Scientist: The target is free methionine-R-sulfoxide reductase from Mycoplasmatota: MNKEQTYQELLTVMPVVLADTAYEISLLANFVALIHQMLPDVSWTGIYLNKEEILILGPFQGKVACTVIPFNRGVCGASATERRTIVVPNVHRFSGHIACDEGTMSEIVVPLIINGELFGVLDLDSYSENRFDETDQKYLEKSADILISYLQKLNQ

The starting design is a 64-residue minibinder: MTKKELIKEVKYRIKKRIKKIKDYVKEQKGKGATVEEIKKDDEYNFYMRSLETLIFVLKQILSK

This is the structural model for those sequences.
């Protein structure tokens, strides 16, 4: 099964999983768990929440992680500050990388923006170099859009 | 996508994943892998956890 087919399957089932709860923390937790379960070669999947320009560890799957990441620090902090997806083929070549897990080789971070404001970031790590590319960016951004739509429904 | 169409799609994906697991296990055993080695294999475990997720999703749709 190729990467496109894997993401198409993820997007097919995501609304079913996200529609199951009216609680924000459960919605975030199952979003992360679903992504982690449905993608191969991903060592860590999680959300960092924006709290007054500090990223605080939210729901995740994988090893214990850094609990606080300042803006502009690491891939997550850079994505939060720059408000864009950052794809890192090799974290050891990324200036300012924060190594919460020494085995991490590649990373992708997607900002979660609601009504022009940063809600947080979606972060995926892999032990493989070059695990994430433009296809991952495309479909993880679509996944983020779906999550945001469900988060907005909770506030109505 | 209607509920009926979604059920059909998820059932199809489950069937394909079960076949993929069976074919992978047969391939690994043909290469001399033991059952214990296969259960620790990253690709096998990816197929298994994604199958479990598809089954969970089907149960959620049907419980409505």
């Amino acid at each position: 099964m190729n990467k496109e087919q894997t993401y198409q399957e993820l997007l097919t089932v995501m609304p079913v999983v996200l529609a199951d709860t009216a609680y924000e923390i459960s919605l975030l937790a199952n979003f992360v768990a679903l992504i982690h379960q449905m993608l191969p070669d991903v060592s860590w999947t999680g959300i960092y929440l924006n709290k007054e320009e500090i990223l605080i560890l939210g729901p995740f799957q994988g090893k214990v992680a850094c609990t606080v990441i300042p803006f502009n620090r690491g891939v997550c902090g850079a994505s939060a500050t720059e408000r864009r997806t950052i794809v890192v083929p090799n974290v050891h070549r990324f200036s300012g990388h924060i190594a919460c897990d020494e085995g991490t080789m590649s990373e992708i971070v997607v900002p979660l923006i609601i009504n022009g404001e940063l809600f947080g970031v979606l972060d995926l790590d892999s032990y493989s170099e070059n695990r994430f590319d433009e296809t991952d960016q495309k479909y993880l951004e679509k996944s983020a859009d779906i999550l945001i739509s469900y988060l907005q429904k909770l506030n109505q | 996508m209607t509920k009926k169409e979604l059920i059909k799609e998820v059932k199809y994906r489950i069937k394909k994943r079960i076949k993929k697991i069976k074919d992978y296990v047969k391939e690994q055993k043909g290469k001399g892998a033991t059952v214990e080695e296969i259960k620790k294999d990253d690709e096998y475990n990816f197929y298994m956890r994604s199958l479990e997720t598809l089954i969970f999703v089907l149960k959620q749709i049907l419980s409505k």

How does it sit?

Colleague: The structures and binding effects here are all inferred by computation, not measured. The binder's third helix supplies most of the interface. Its Phe46 rests on target Met38, Leu39 and Pro40, while its Arg49 hydrogen bonds to the backbone of target Gln37 and Leu39. Further along, Thr53 meets target Gln37 and Met38, Leu54 lies against target Glu9, and Val57 and Ile61 cover target Val16. From the first helix, Arg13 and Arg17 form salt bridges with target Glu9.

Scientist: Taking that as the baseline, what does mutating binder Lys40 to Asn do?

Colleague: Predicted affinity is essentially unchanged. This position is on the second helix, and neither side chain makes lasting contact with the target.

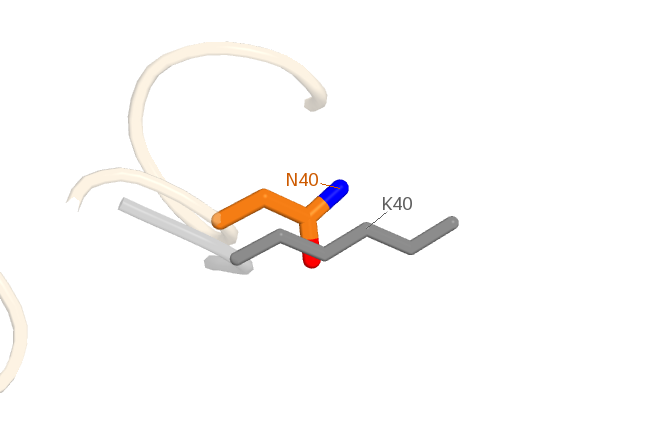
Lys40 to Asn, with the old side chain gray and the new one orange; target residues, blue in close-ups, are too distant to appear. In every panel, a dashed line is a polar contact in that particular model; a bond that most other predictions lack is treated as absent in the text.

Scientist: What about Phe46 to Leu with Leu54 to Met?

Colleague: Predicted affinity falls sharply. The variant cannot be placed reliably on the target, so its new contacts are unknown. Losing the aromatic ring beside target Pro40 may matter, but the two mutations cannot be separated.

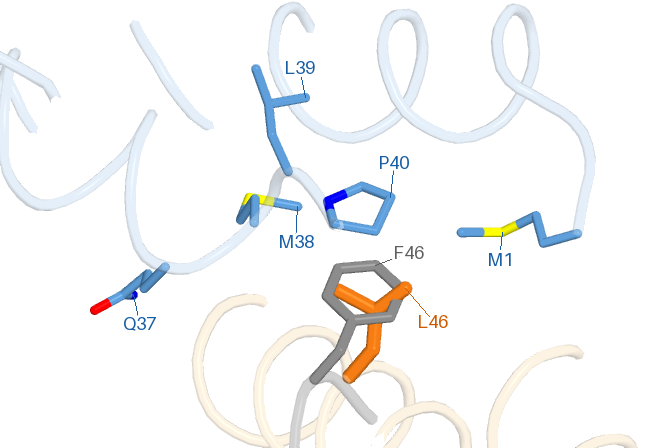
Phe46 to Leu, with target Met38, Leu39 and Pro40.

Scientist: And Phe46 to Trp with Thr53 to Leu?

Colleague: That is expected to bind about as well as the baseline, so neither mutation is kept. Trp46 reaches target Met1, Thr6 and Pro40 and hydrogen bonds to the Met38 backbone. Leu53 gives up threonine's hydrogen bond to target Gln37 and nestles against Leu34, Gln37 and Met38. The extra contacts bring no clear net gain.

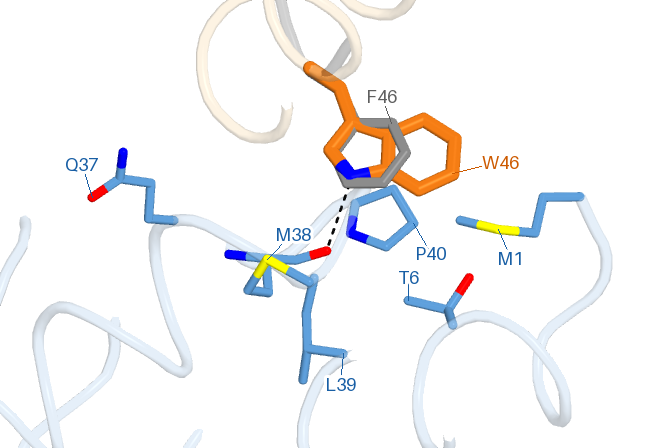
Phe46 to Trp, with target Met1, Thr6, Met38 and Pro40.

Scientist: How does Ser50 to Phe fare, on the third helix?

Colleague: It is expected to be a much weaker binder. Serine only grazes target Gln37 and Met38, whereas the ring presses on Met1, Glu9 and Met38. Meanwhile, binder Arg49 loses its hydrogen bond to target Leu39, and binder Leu54 leaves target Glu9. The bulk probably disturbs how its neighbors sit.

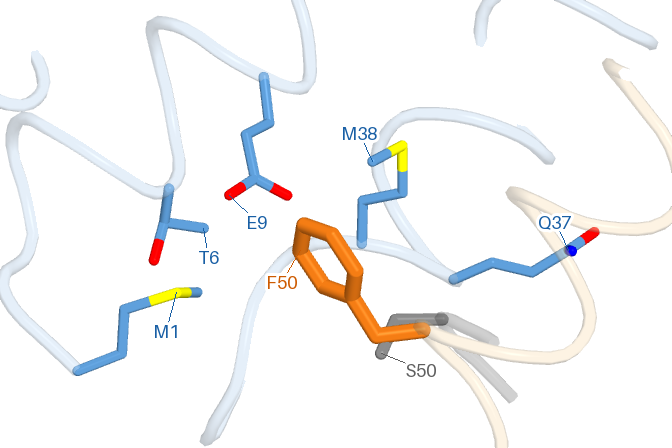
Ser50 to Phe, with target Met1, Glu9 and Met38.

Scientist: What about the binder's own Glu9 to Thr?

Colleague: Predicted affinity holds roughly steady. Either side chain at this first-helix position merely brushes target Thr12.

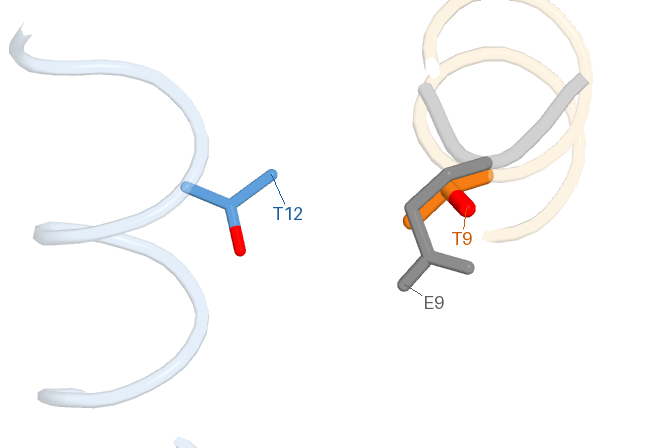
Binder Glu9 to Thr, with target Thr12.

Scientist: Suppose Phe46 to Trp comes with Thr53 to Val.

Colleague: Predicted affinity rises, and this becomes the baseline. Trp46 again spans target Met1, Thr6 and Pro40 and bonds to the Met38 backbone, something phenylalanine's ring has no donor for. Val53 sits against target Leu34, Gln37 and Met38, and binder Arg49's backbone gains a hydrogen bond to Gln37.

The Trp46 variant with Leu53 has those same contacts, so valine makes the difference between the two, perhaps because its compact shape fits better. Tryptophan's own share is not isolated.

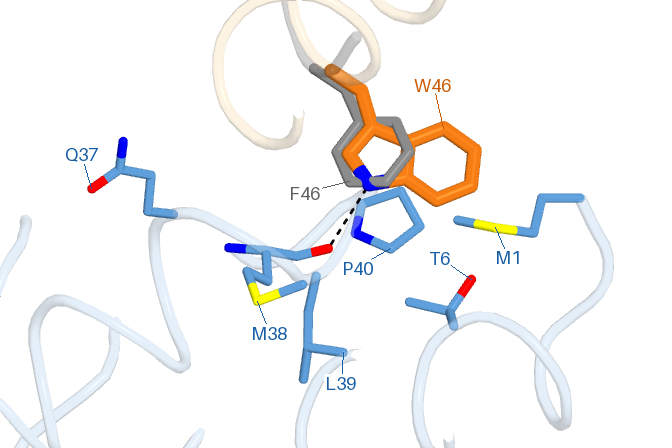
Phe46 to Trp in the Val53 variant, with target Met1, Thr6, Met38 and Pro40.

Scientist: What happens with Val57 to Tyr and Gln60 to Lys, further along that helix?

Colleague: Predicted affinity falls steeply. In the baseline, Val57 lies on target Val13 and Val16, and Gln60 hydrogen bonds to target Asp20. The variant has no dependable modelled arrangement. Tyrosine may be too large for that hydrophobic patch, though there are no new contacts to confirm it.

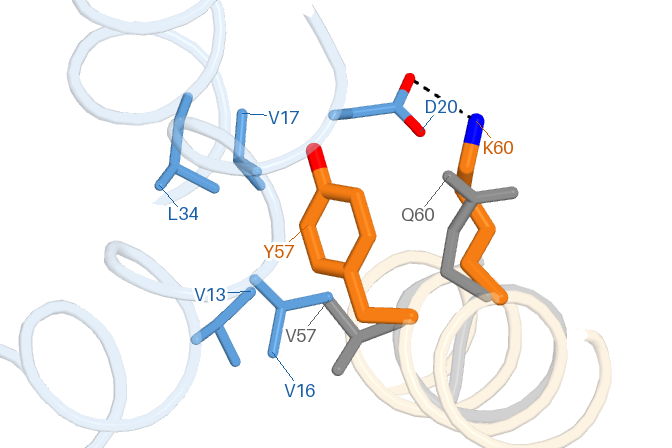
Val57 to Tyr and Gln60 to Lys, with target Val13, Val16 and Asp20.

Scientist: And Arg13 to His with Glu52 to Ser?

Colleague: This variant is expected to be a weaker binder. His13 still touches target Glu9, without the salt bridge, and binder position 52 only skims target Gln37 either way. Binder Glu9 and Lys16 pick up contacts, but Arg17 comes off target Met1, Trp46 comes off target Thr6, and Arg49's backbone bond to target Gln37 disappears. No single cause stands out.

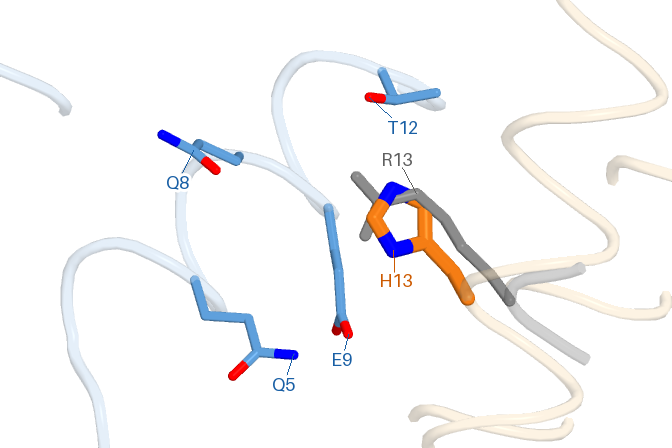
Arg13 to His, with target Gln5, Glu9 and Thr12.

Scientist: Does Phe56 to Tyr change anything?

Colleague: Predicted affinity stays about level, so the baseline stands. On the third helix, Phe56 hardly reaches target Val17, while tyrosine hydrogen bonds to target Asp20. Such a bond may do little more than replace bonds to water.

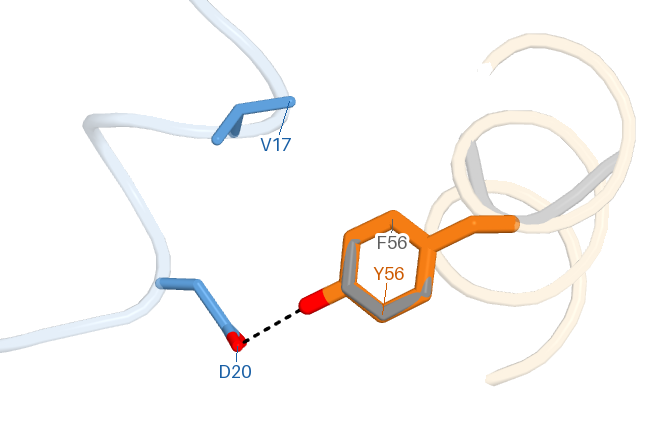
Phe56 to Tyr, with target Val17 and Asp20.

Scientist: What about Lys20 to Ile with Leu54 to Glu?

Colleague: Predicted affinity falls. On the first helix, Ile20 loses only lysine's faint touch on target Met1. Glu54, however, puts a negative charge beside target Glu9, where leucine was resting, and binder Arg13 loses its salt bridge there and meets target Thr12. Repulsion is a plausible cause, although the pairing leaves it unproven.

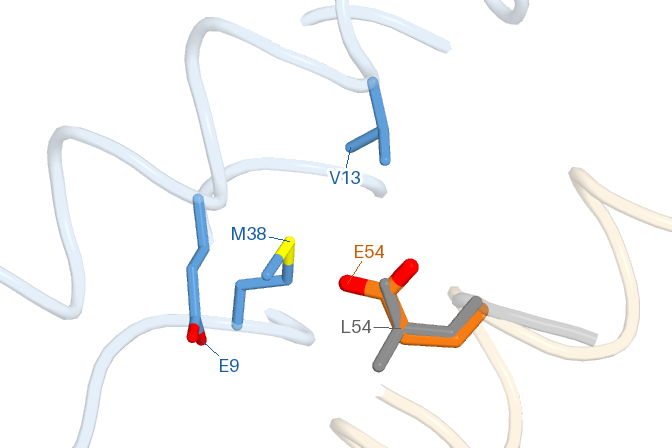
Leu54 to Glu, with target Glu9, Val13 and Met38.

Scientist: How about Arg49 to Ala with Val53 to Met?

Colleague: A far weaker binder is expected. Alanine keeps the bond from its own backbone to target Gln37, but cannot reproduce arginine's packing or its bonds to the target backbone at Gln37 and Leu39. Met53 touches the same residues as valine, so losing arginine looks the likelier cause, though methionine's size could contribute.

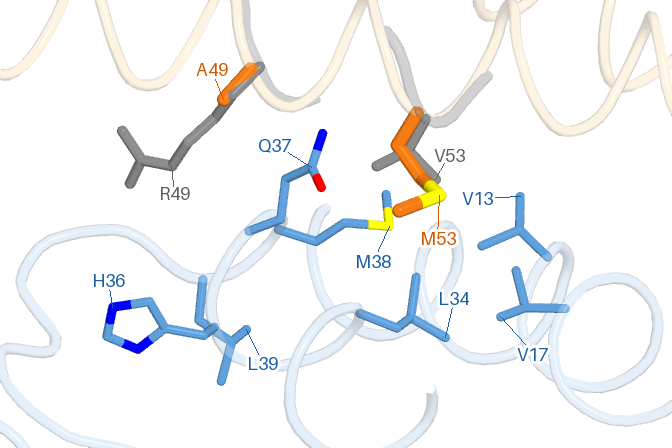
Arg49 to Ala and Val53 to Met, with target Leu34, Gln37, Met38 and Leu39.

Scientist: And Arg17 to Asp with Ser50 to His?

Colleague: There is a large fall in predicted affinity. Asp17 loses the salt bridge to target Glu9 and most of the contact with target Met1. His50 bonds to target Glu9 and leans on Met38, but as with Phe50, binder Arg49 lets go of target Leu39, and binder Leu54 of target Glu9. Both charge reversal and crowding could be responsible.

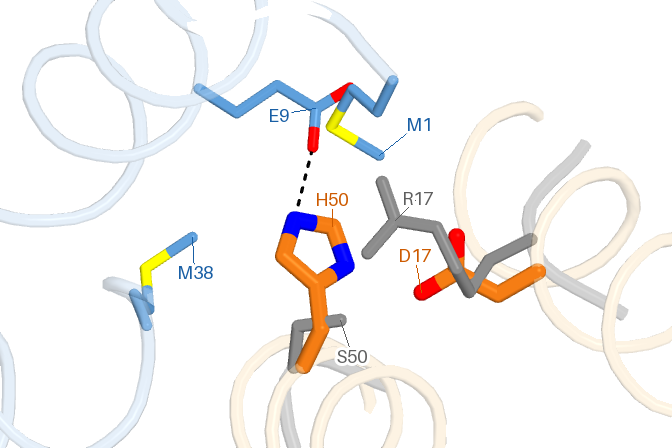
Arg17 to Asp and Ser50 to His, with target Met1, Glu9 and Met38.

Scientist: What comes of binder Glu9 to Gln with Lys64 to Tyr?

Colleague: That is expected to be a weaker binder. Gln9 grazes target Thr12 just as glutamate does. At the binder's tail, Tyr64 loses lysine's light contact with target Asp20. Some charge attraction may go with it, but these contacts explain little.

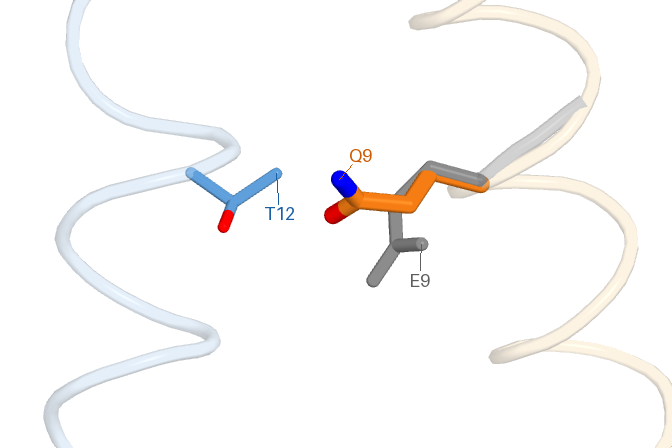
Binder Glu9 to Gln, with target Thr12.

Scientist: What about Trp46 to Ile with Gln60 to Tyr?

Colleague: Predicted affinity falls a long way. Ile46 retains target Pro40 but loses Met1, Thr6 and the Met38 backbone bond, and binder Arg49 loses its bond to target Leu39. Tyr60 trades a hydrogen bond with target Asp20 for packing against Val16 and Asp20. The losses cluster around position 46, suggesting that isoleucine poorly replaces the broad ring, though Tyr60 may share the blame.

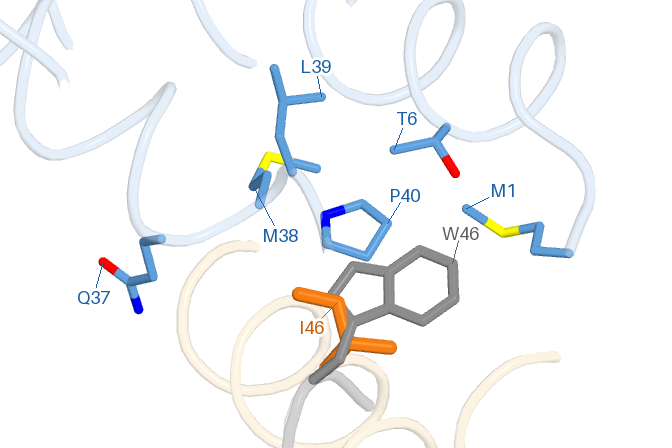
Trp46 to Ile, with target Met1, Thr6, Met38 and Pro40.

Scientist: And Trp46 to Tyr with Ser50 to Leu?

Colleague: It is expected to be a much weaker binder. Tyr46 keeps target Pro40 and the Met38 backbone bond and hydrogen bonds to Thr6, but loses Met1. Leu50 presses on target Met38, and binder Arg49 again loses target Leu39. That loss accompanies every larger residue tried at position 50, which points to crowding without clearing tyrosine.

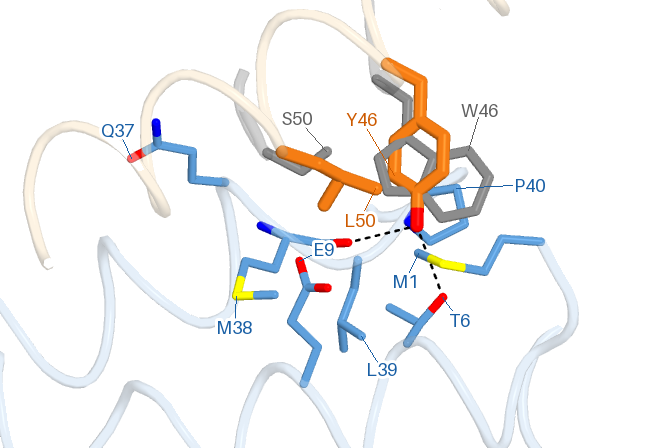
Trp46 to Tyr and Ser50 to Leu, with target Thr6, Met38, Leu39 and Pro40.

Scientist: What does Arg13 to Met do alone?

Colleague: Predicted affinity rises, and Met13 joins the baseline. Methionine gives up the salt bridge but lies along target Glu9 and Thr12, while binder Lys16 now pairs with that glutamate. Binder Ser50 settles onto target Met38, although Trp46 loses target Thr6, Val53 loses target Leu34, and Arg49's backbone bond goes. Packing seems to be enough at position 13, perhaps because neighbors can supply the charge.

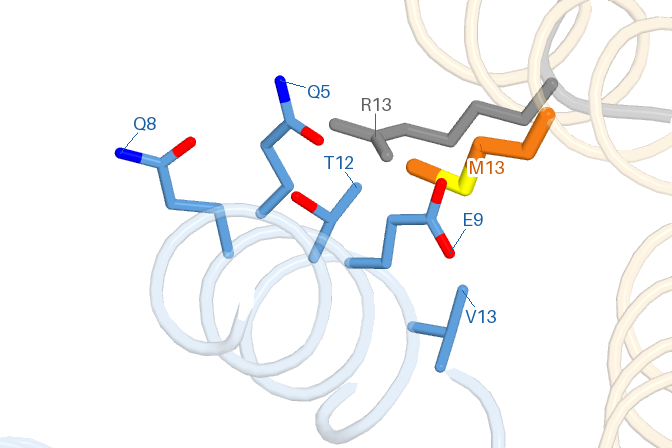
Arg13 to Met, with target Glu9 and Thr12.

Scientist: How about Leu54 to Phe with Gln60 to Lys?

Colleague: This is expected to be a stronger binder, and both mutations carry forward. In the Met13 baseline, Leu54 only skims target Val13 and Met38; phenylalanine sits against both, and against target Glu9. Gln60 is likewise loosely engaged, whereas lysine lies on target Val16 and donates hydrogen bonds to the backbone of Val16, Val17 and Ala19, where a helix ends.

Binder Val53 regains target Leu34 and Arg49's backbone bond returns, while the binder's Lys16 bridge and Ser50 packing lapse. Either mutation could drive the gain. Since Lys60 is tolerated here, Tyr57 becomes the likelier culprit in their earlier pairing.

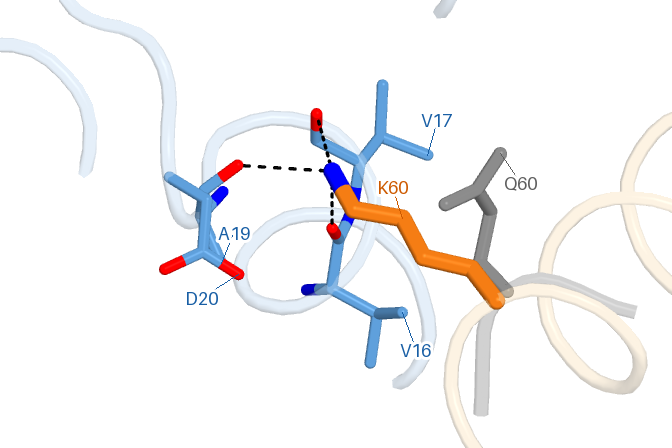
Gln60 to Lys, with target Val16, Val17, Ala19 and Asp20.

Scientist: And Met13 to Tyr?

Colleague: Predicted affinity is much the same, so methionine stays. In this baseline it rests only on target Glu9. Tyrosine adds packing and a hydrogen bond with target Thr12, to no evident benefit.

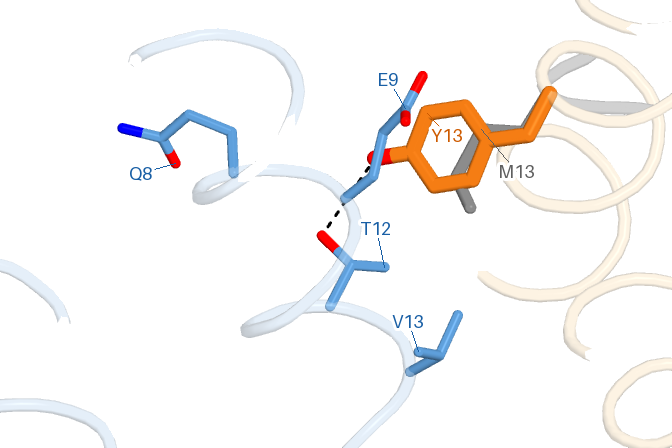
Met13 to Tyr, with target Glu9 and Thr12.

Scientist: Which design comes out best overall?

Colleague: The one combining Arg13 to Met, Phe46 to Trp, Thr53 to Val, Leu54 to Phe and Gln60 to Lys: MTKKELIKEVKYMIKKRIKKIKDYVKEQKGKGATVEEIKKDDEYNWYMRSLEVFIFVLKKILSK

It is expected to be a far stronger binder than the starting design, and its interface is modelled with confidence.

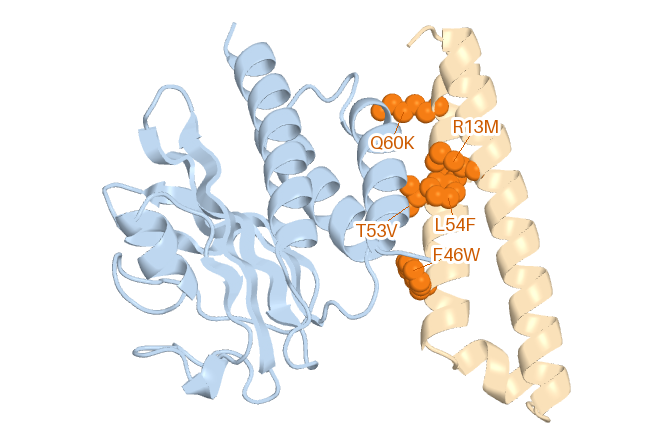
The final complex, with the target pale blue, the binder pale orange and side chains that differ from the start as orange spheres.

Scientist: So what does this target want from a binder?

Colleague: The predictions favor a closely fitted hydrophobic face on the third helix, with hydrogen bonds to the target's backbone near each end. At one end, the binder's broad Trp46 and long Arg49 hold the target stretch from Gln37 to Pro40. At the other, binder Lys60 reaches the target backbone around Val16 to Ala19, and binder Lys64 pairs with target Asp20. Along the face, compact Val53 and Val57, aromatic Phe54 and Ile61 cover target Val13, Val16, Leu34 and Met38. On the first helix, the favored arrangement keeps positive Arg17 beside target Glu9, with methionine or tyrosine packing at position 13.

The predictions argue against bulk at binder position 50. Less directly, because the mutations come in pairs, they disfavor aliphatic residues at 46, a shortened side chain at 49, a large ring at 57, and negative charge at 17 or 54. An added contact alone is no promise of higher predicted affinity, especially when it costs Arg49 its hold on the target backbone.